Side-chain replacements in a minibinder against an SRPBCC family protein

The target is an SRPBCC family protein from Candidatus Schekmanbacteria, possibly a single domain of it.

Target sequence: MARTVPTLEAQYIYNYPVPTKEGVQVFRFPPDARGGDTYQVVADVEATAEECFKAITDFKIMQETSSVIDEIKVIKEDDEGAVIAMRCKPEIDTGVFHYRYAFDKPNTQMFFWMYDYEGPNRQWYAINVETRVYQFEKFSRIILTETFVMMPGVPNADATGLFTGVGLDMIQRIKNMRAGK

The starting design is a 70-residue minibinder: LDRYGFDQFPREVVVEQIQTLASHFGLDENGDDVDPEDLSSDEAKDKLAELVSGNKFLERIARLYLEDRQ

Modelled complex:
């Protein structure tokens, strides 16, 4: 029987012990039956959910503020989704990740996945990312959940530091957008 | 009924989509369902259709994801 991953949304919405004003928390879950790693990034930020979602889906701002991303080329984009080609910083990966995004703007949520990869040293077989922004009275909570399965023979490595950076980048992106608005 | 066009996709791709959506959206909470790996091709396609039915966002994800894996 395949291992069922418990729903993390309710756990973090109601039982999160200490939100930090600019803090990021990263959780790593044990590999499931598919050998996939799951990371969850929780970031609290003083902005509306709409402001947060605009910032984390703005690919130009994303490219400008990321500790992970070197370049983004937007292939197409509309209100319901996007297709991009992305290069990471070369110390992370030297290939091109091809992502497709599905947006649910009214619920400030999205889901995106790597549908192709170009390069000689592909490390990831599958990458799937769900992000939702929850509105609270004085802040918003961004919950990003990423599951990835490595190529055969590639071991799982602790990516907590990388995902801490992802969380901090999201907060800075939102701050930058609000300051420039 | 194959109203989503899932019949044209390999079983293993459909099973992968079931697992991915269940993991990220908690869609198997009420099921004492069989492990998706144990579903036949027809059973997997019916299960995926059941999971996304009535949710336009999930319907769009499933369609696009499967087309990308084609």
């Amino acid at each position: 029987m395949a291992r069922t991953v418990p729903t993390l949304e309710a756990q973090y919405i109601y039982n999160y012990p200490v939100p930090t004003k600019e803090g990021v928390q990263v959780f790593r879950f044990p590999p499931d039956a598919r050998g996939g790693d799951t990371y969850q990034v929780v970031a609290d930020v003083e902005a509306t959910a709409e402001e947060c979602f605009k910032a984390i889906t703005d690919f130009k701002i994303m490219q400008e503020t990321s500790s992970v991303i070197d370049e983004i080329k937007v292939i197409k984009e509309d209100d319901e989704g996007a297709v991009i080609a992305m290069r990471c910083k070369p110390e992370i990966d030297t290939g091109v990740f091809h992502y497709r995004y599905a947006f649910d703007k009214p619920n400030t949520q999205m889901f995106f996945w790597m549908y192709d990869y170009e390069g000689p040293n592909r490390q990831w077989y599958a990458i799937n990312v769900e992000t939702r922004v929850y509105q609270f009275e004085k802040f918003s909570r961004i919950i990003l959940t990423e599951t990835f399965v490595m190529m055969p023979g590639v071991p799982n490595a602790d990516a907590t530091g990388l995902f801490t950076g992802v969380g901090l980048d999201m907060i800075q992106r939102i701050k930058n957008m609000r300051a420039g608005k | 009924l194959d109203r989503y066009g899932f019949d044209q996709f390999p079983r293993e791709v459909v099973v992968e989509q079931i697992q991915t959506l269940a993991s990220h959206f908690g869609l198997d909470e009420n099921g004492d369902d069989v492990d998706p790996e144990d579903l036949s091709s027809d059973e997997a396609k019916d299960k995926l259709a059941e999971l996304v039915s009535g949710n336009k966002f999930l319907e769009r994800i499933a369609r696009l994801y499967l087309e990308d894996r084609q």

All structures here are computed, and every effect on binding is a prediction drawn from them rather than a measurement.

The binder lays its first and third helices across the target's strands. From helix 1, Thr20 meets target Asn128, His24 and Phe25 cover target Phe111 and Glu130, and Gln19 reaches target Arg34 in a loop. From helix 3, Phe57, Ile61, Leu64 and Tyr65 lie along target Ala102, Phe111 and Trp113, while Asp68 forms a salt bridge with target Arg100. Replacements are always in the binder, and each candidate is compared with the parent sequence, the best design up to that point.

The first candidate combines L1M, S23I, E59Q and I61V. Leu1 and Glu59 have no lasting target contact, Ser23 grazes target Val5 and Thr147, and Ile61 rests on target Phe111. It ranks higher and becomes the parent sequence. Ile23 now leans on target Asp32, Val61 keeps the Phe111 contact, and binder Glu16 gains a salt bridge with target Arg34. Helix 1 may be better seated, but no single replacement can take the credit.

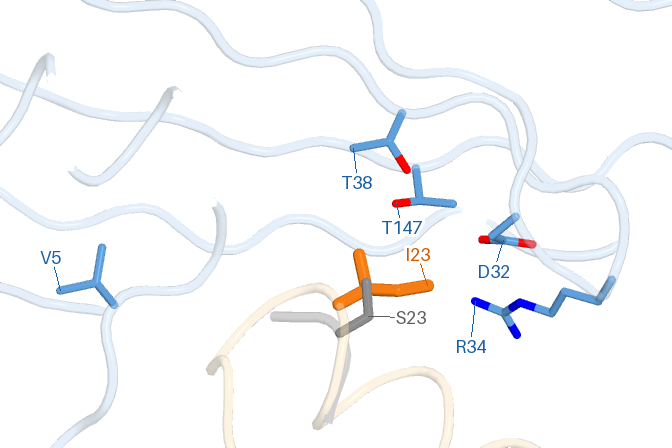
S23I near target Val5, Asp32 and Thr147, with the old side chain gray, the new one orange and target residues blue. The close-ups each come from a single predicted structure, whose polar contacts are dashed; only those that persist from model to model count as bonds in the text.

Next come Q8E, in a loop that makes no steady contact, and I23S, which removes the isoleucine lying against target Asp32. The ranking is about level, so the parent sequence stays. Ser23 hydrogen-bonds to that aspartate, perhaps trading one useful interaction for another. The model also loses binder Glu16's salt bridge, with no evident net cost.

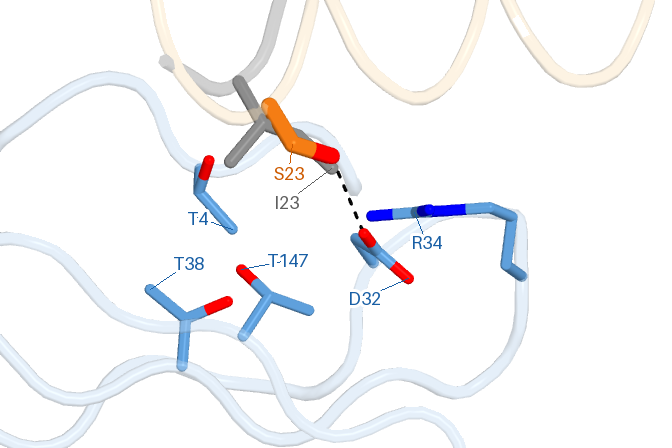
I23S beside target Asp32, Arg34 and Thr38.

T20I changes a helix 1 threonine that sits against target Phe111 and Asn128. The result is a predicted gain, and the replacement is carried forward. Ile20 keeps both neighbors and also reaches target Arg34. Isoleucine is branched like threonine but larger and without the hydroxyl, which probably suits a site bordered by an aromatic ring.

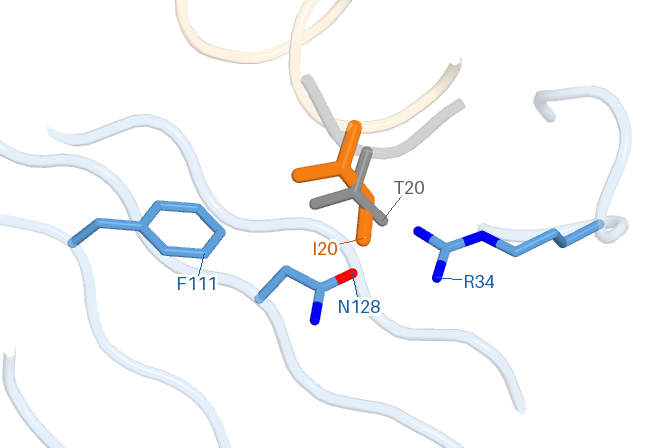
T20I among target Arg34, Phe111 and Asn128.

E16I and L64H alter both contact helices: Glu16 pairs with target Arg34, and Leu64 lies on target Arg100 and Trp113. This candidate ranks far lower. No reliable bound arrangement emerges, so its contacts cannot be read. Removing a charge pair and putting a polar ring at a hydrophobic contact could each contribute.

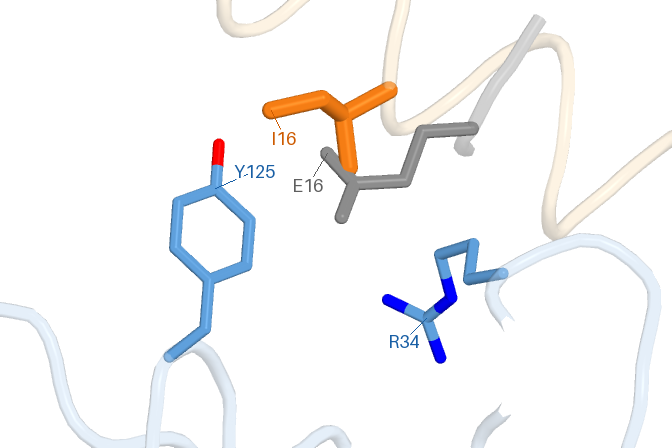
E16I near target Arg34 and Tyr125, with the variant laid onto the earlier design's pose.

A22P changes a helix 1 alanine with no stable target contact, and L64F enlarges the leucine on target Arg100 and Trp113. Together they are expected to hurt. Phe64 keeps the same partners and Pro22 finds none, but binder Glu16 loses target Arg34. Proline lacks the backbone NH that a helix uses for hydrogen bonding, so it may distort helix 1, though the bulkier ring at 64 could also be responsible.

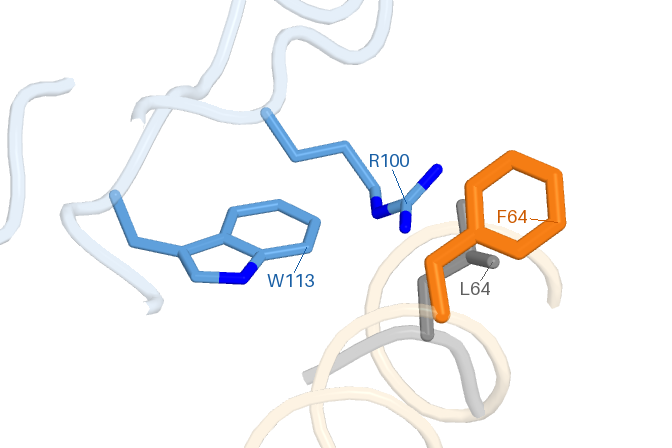
L64F against target Arg100 and Trp113.

E16R, on its own, reverses the charge of the glutamate paired with target Arg34. The predicted loss is large. Arg16 only brushes target Arg34, Asn128 and Val149, and binder Ile20 and Ile23 lose their contacts with that target loop. A positive side chain facing an arginine likely turns attraction into repulsion, which goes beyond simply losing a salt bridge.

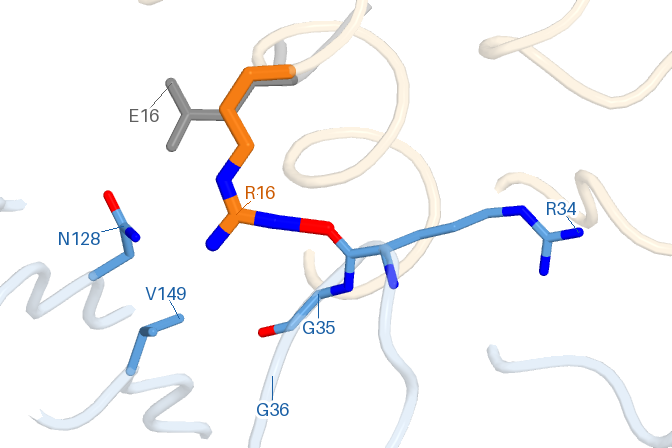
E16R near target Arg34, Asn128 and Val149.

A22E places an acid where the alanine has no regular partner on the target. The ranking is essentially unchanged, and the parent sequence is kept. Glu22 finds no partner either, consistent with a position outside the working interface.

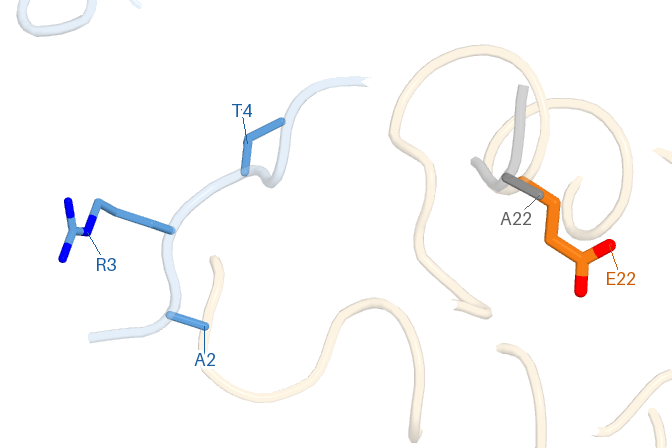
A22E near target Ala2, Arg3 and Thr4.

A22E returns alongside H24N. Ala22 is free of steady contacts, whereas His24 touches target Phe111, Asn128, Glu130, Thr145 and Glu146 and hydrogen-bonds to the Thr145 backbone and to Thr147. The candidate ranks about even and is not adopted. Glu22 skims target Arg3, while Asn24 retains the Phe111 contact and the backbone bond. A smaller polar residue seems able to preserve enough of the histidine's role.

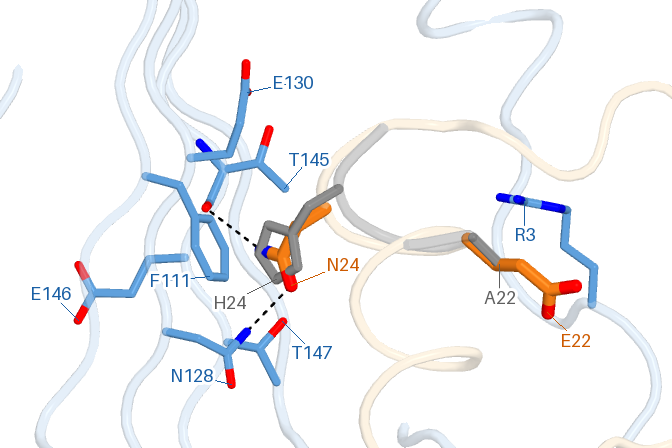
H24N and A22E with target Arg3, Phe111, Thr145 and Thr147.

V61K puts a charged residue in place of the helix 3 valine on target Phe111. Little predicted change follows, so valine stays. Lys61 touches target Ala102 as well as Phe111. Its long hydrocarbon stem can probably stand in for valine while the amino group reaches water.

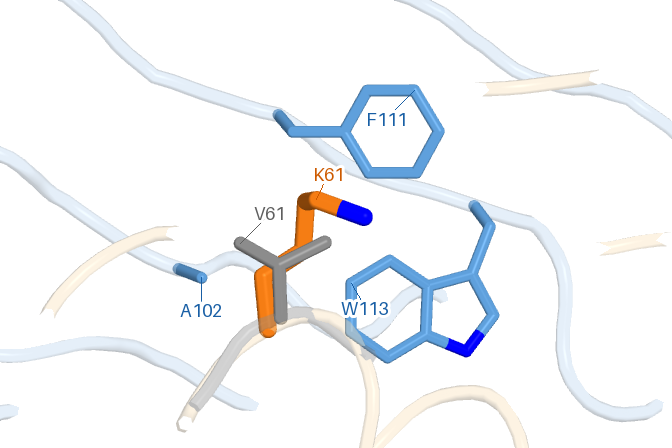
V61K beside target Ala102, Phe111 and Trp113.

Another candidate carries E16Q, I20T, N30W and Y65N. In the parent sequence, Glu16 pairs with target Arg34, Ile20 lies among target Arg34, Phe111 and Asn128, and Tyr65 meets target Trp113 and Asn128. Loop residue Asn30 has no steady contact. The combination ranks much lower, and the binder shifts on the target. Gln16 scarcely reaches Arg34, Thr20 keeps only Asn128, Asn65 holds the tyrosine's partners, and Trp30 adds none. Neutralizing the acid while undoing T20I plausibly loosens helix 1, although the effects cannot be separated.

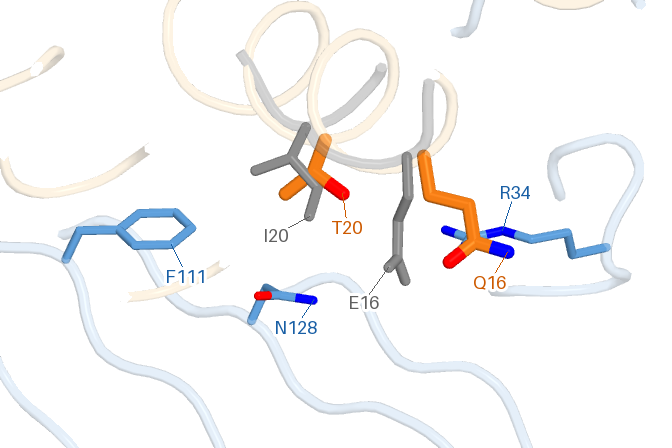
I20T and E16Q near target Arg34, Phe111 and Asn128.

E16R is then combined with I23V, F25L and G26I. Glu16 and Ile23 engage target Arg34 and Asp32, Phe25 covers target Phe111 and Glu130, and Gly26 sits in a loop without lasting contact. A large predicted loss results, with the binder in a different pose. Arg16 now pairs with target Glu9 but lies close to target Arg132, a like charge, and the other new residues make no steady contact. Since E16R alone is already very costly, this says little about its companions.

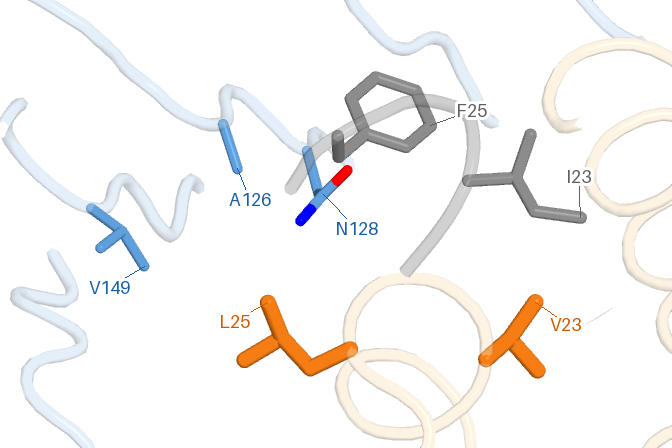
F25L and I23V near target Ala126, Asn128 and Val149, with the old binder laid onto the new pose.

R60I replaces a helix 3 arginine that lies against target Glu80 and hydrogen-bonds to its backbone. The change is expected to hurt. Ile60 has no steady hold on the target, and binder His24 loses its bond to the target Thr145 backbone. Isoleucine is shorter and its side chain cannot donate hydrogen bonds, so arginine's reach and polar tip probably both matter.

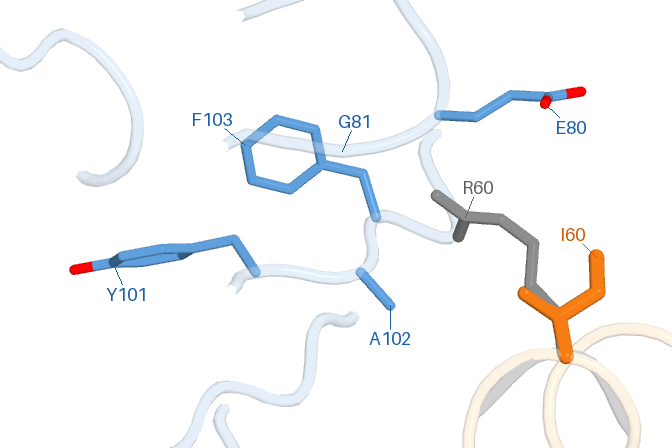
R60I near target Glu80, Ala102 and Phe103.

D32E lengthens the binder's own Asp32, a loop residue away from the interface. The prediction is neutral, leaving the parent sequence in place. Glu32 keeps the charge and likewise stays clear of the target.

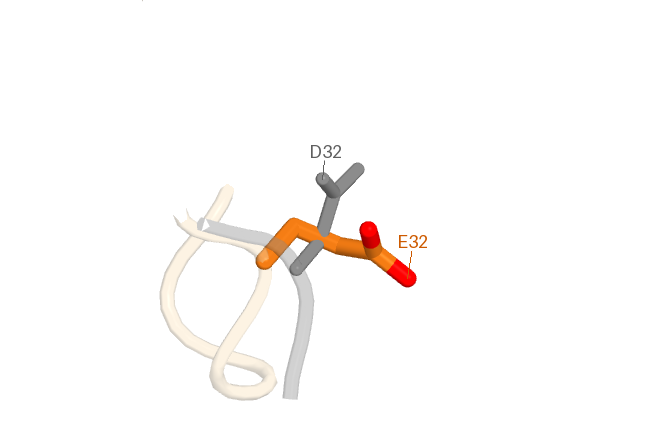
D32E, with no target residue close enough to be drawn.

A22E, I23S, H24N and R69Q are tested together. Ala22 has no steady partner, Ile23 rests on target Asp32, His24 lies in the patch around target Phe111 and Thr145, and Arg69 leans on target Tyr125. This set ranks lower. Glu22 meets target Thr4, Ser23 makes only glancing contacts, Asn24 keeps Phe111 and bonds to target Asn128 and Thr147, and Gln69 loses the tyrosine. The first three replacements each appear in neutral candidates, which casts suspicion on R69Q, but small losses could also be adding up.

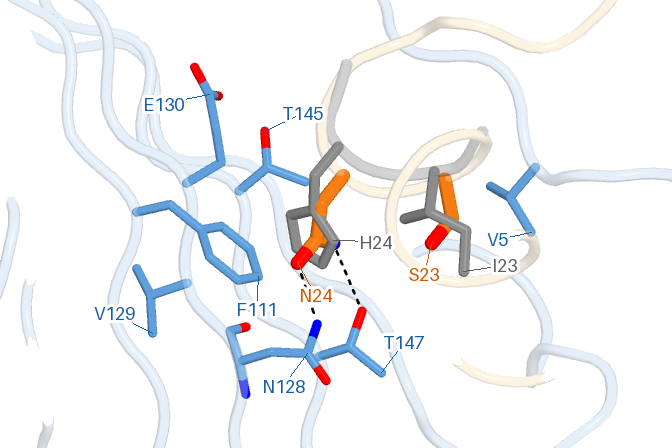
H24N and I23S near target Val5, Phe111, Asn128 and Thr147.

Q17M in helix 1 and K45Y in helix 2 change residues that have no consistent contact with the target. The pair gives a predicted gain and enters the parent sequence. Neither Met17 nor Tyr45 acquires a steady contact, so the interface does not explain the result. An effect on the binder's own fold is possible.

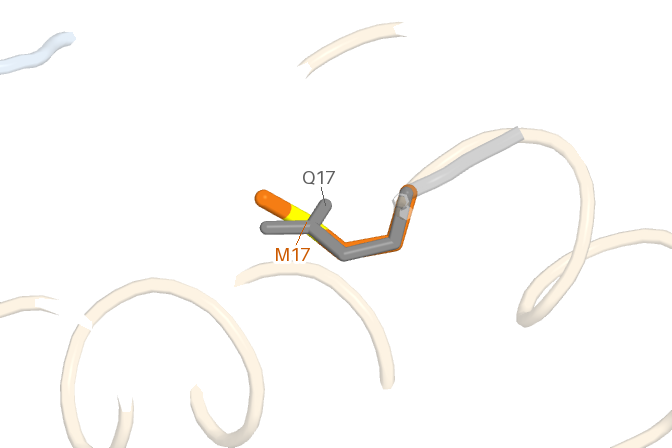
Q17M, with no target residue near enough to be drawn.

A22H and G31F add rings at Ala22, which here just grazes target Thr4 and Val5, and at Gly31, a loop residue without a target partner. The candidate ranks much the same and is not kept. Neither ring settles against the target, which may be why the added bulk matters so little.

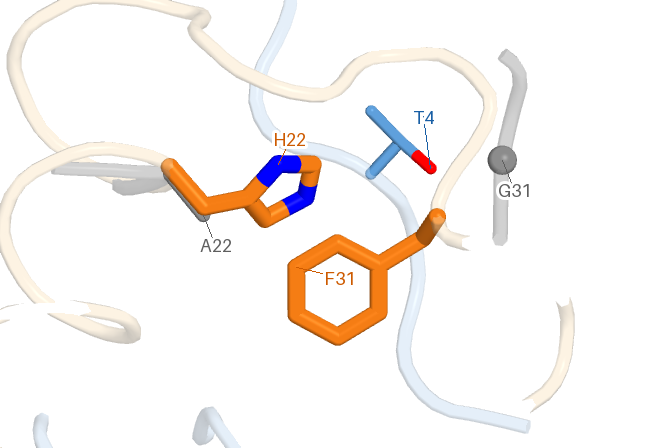
A22H and G31F, with target Thr4.

The best design overall is the one produced by Q17M and K45Y, which also carries L1M, T20I, S23I, E59Q and I61V. It ranks far higher than the starting design, and its interface is predicted with confidence.

Final sequence: MDRYGFDQFPREVVVEMIQILAIHFGLDENGDDVDPEDLSSDEAYDKLAELVSGNKFLQRVARLYLEDRQ

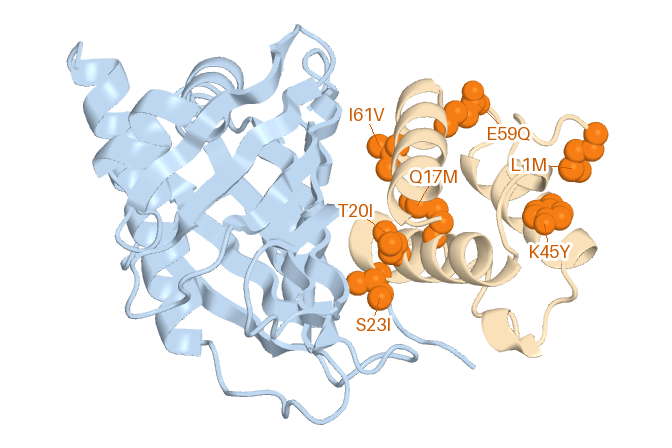
The whole final complex, with the target pale blue, the binder pale orange and side chains that differ from the start as orange spheres.

On helix 1, the predictions favor an acid at binder position 16 facing target Arg34 and a hydrophobic isoleucine at 20 against target Phe111 and Asn128. Position 23 appears to accept isoleucine or serine beside target Asp32, and 24 a polar histidine or asparagine that can hydrogen-bond near target Thr145, though the candidate combining serine and asparagine with other changes ranks lower.

On helix 3, they favor arginine at 60 to reach the target's Glu80 backbone. Position 61 takes valine or lysine, both offering hydrocarbon to target Phe111. Leucine at 64 and arginine at 69 are the safer choices, though neither is tested alone. Binder Phe25, Phe57 and Tyr65 supply aromatic packing, and Asp68 pairs with target Arg100, but their importance is inferred from the models alone.

The clearest things to avoid are a positive charge at 16 and a short nonpolar residue at 60. Every candidate that replaces Glu16 ranks far lower, and proline within helix 1 and rings at 64 also appear only in lower-ranked candidates.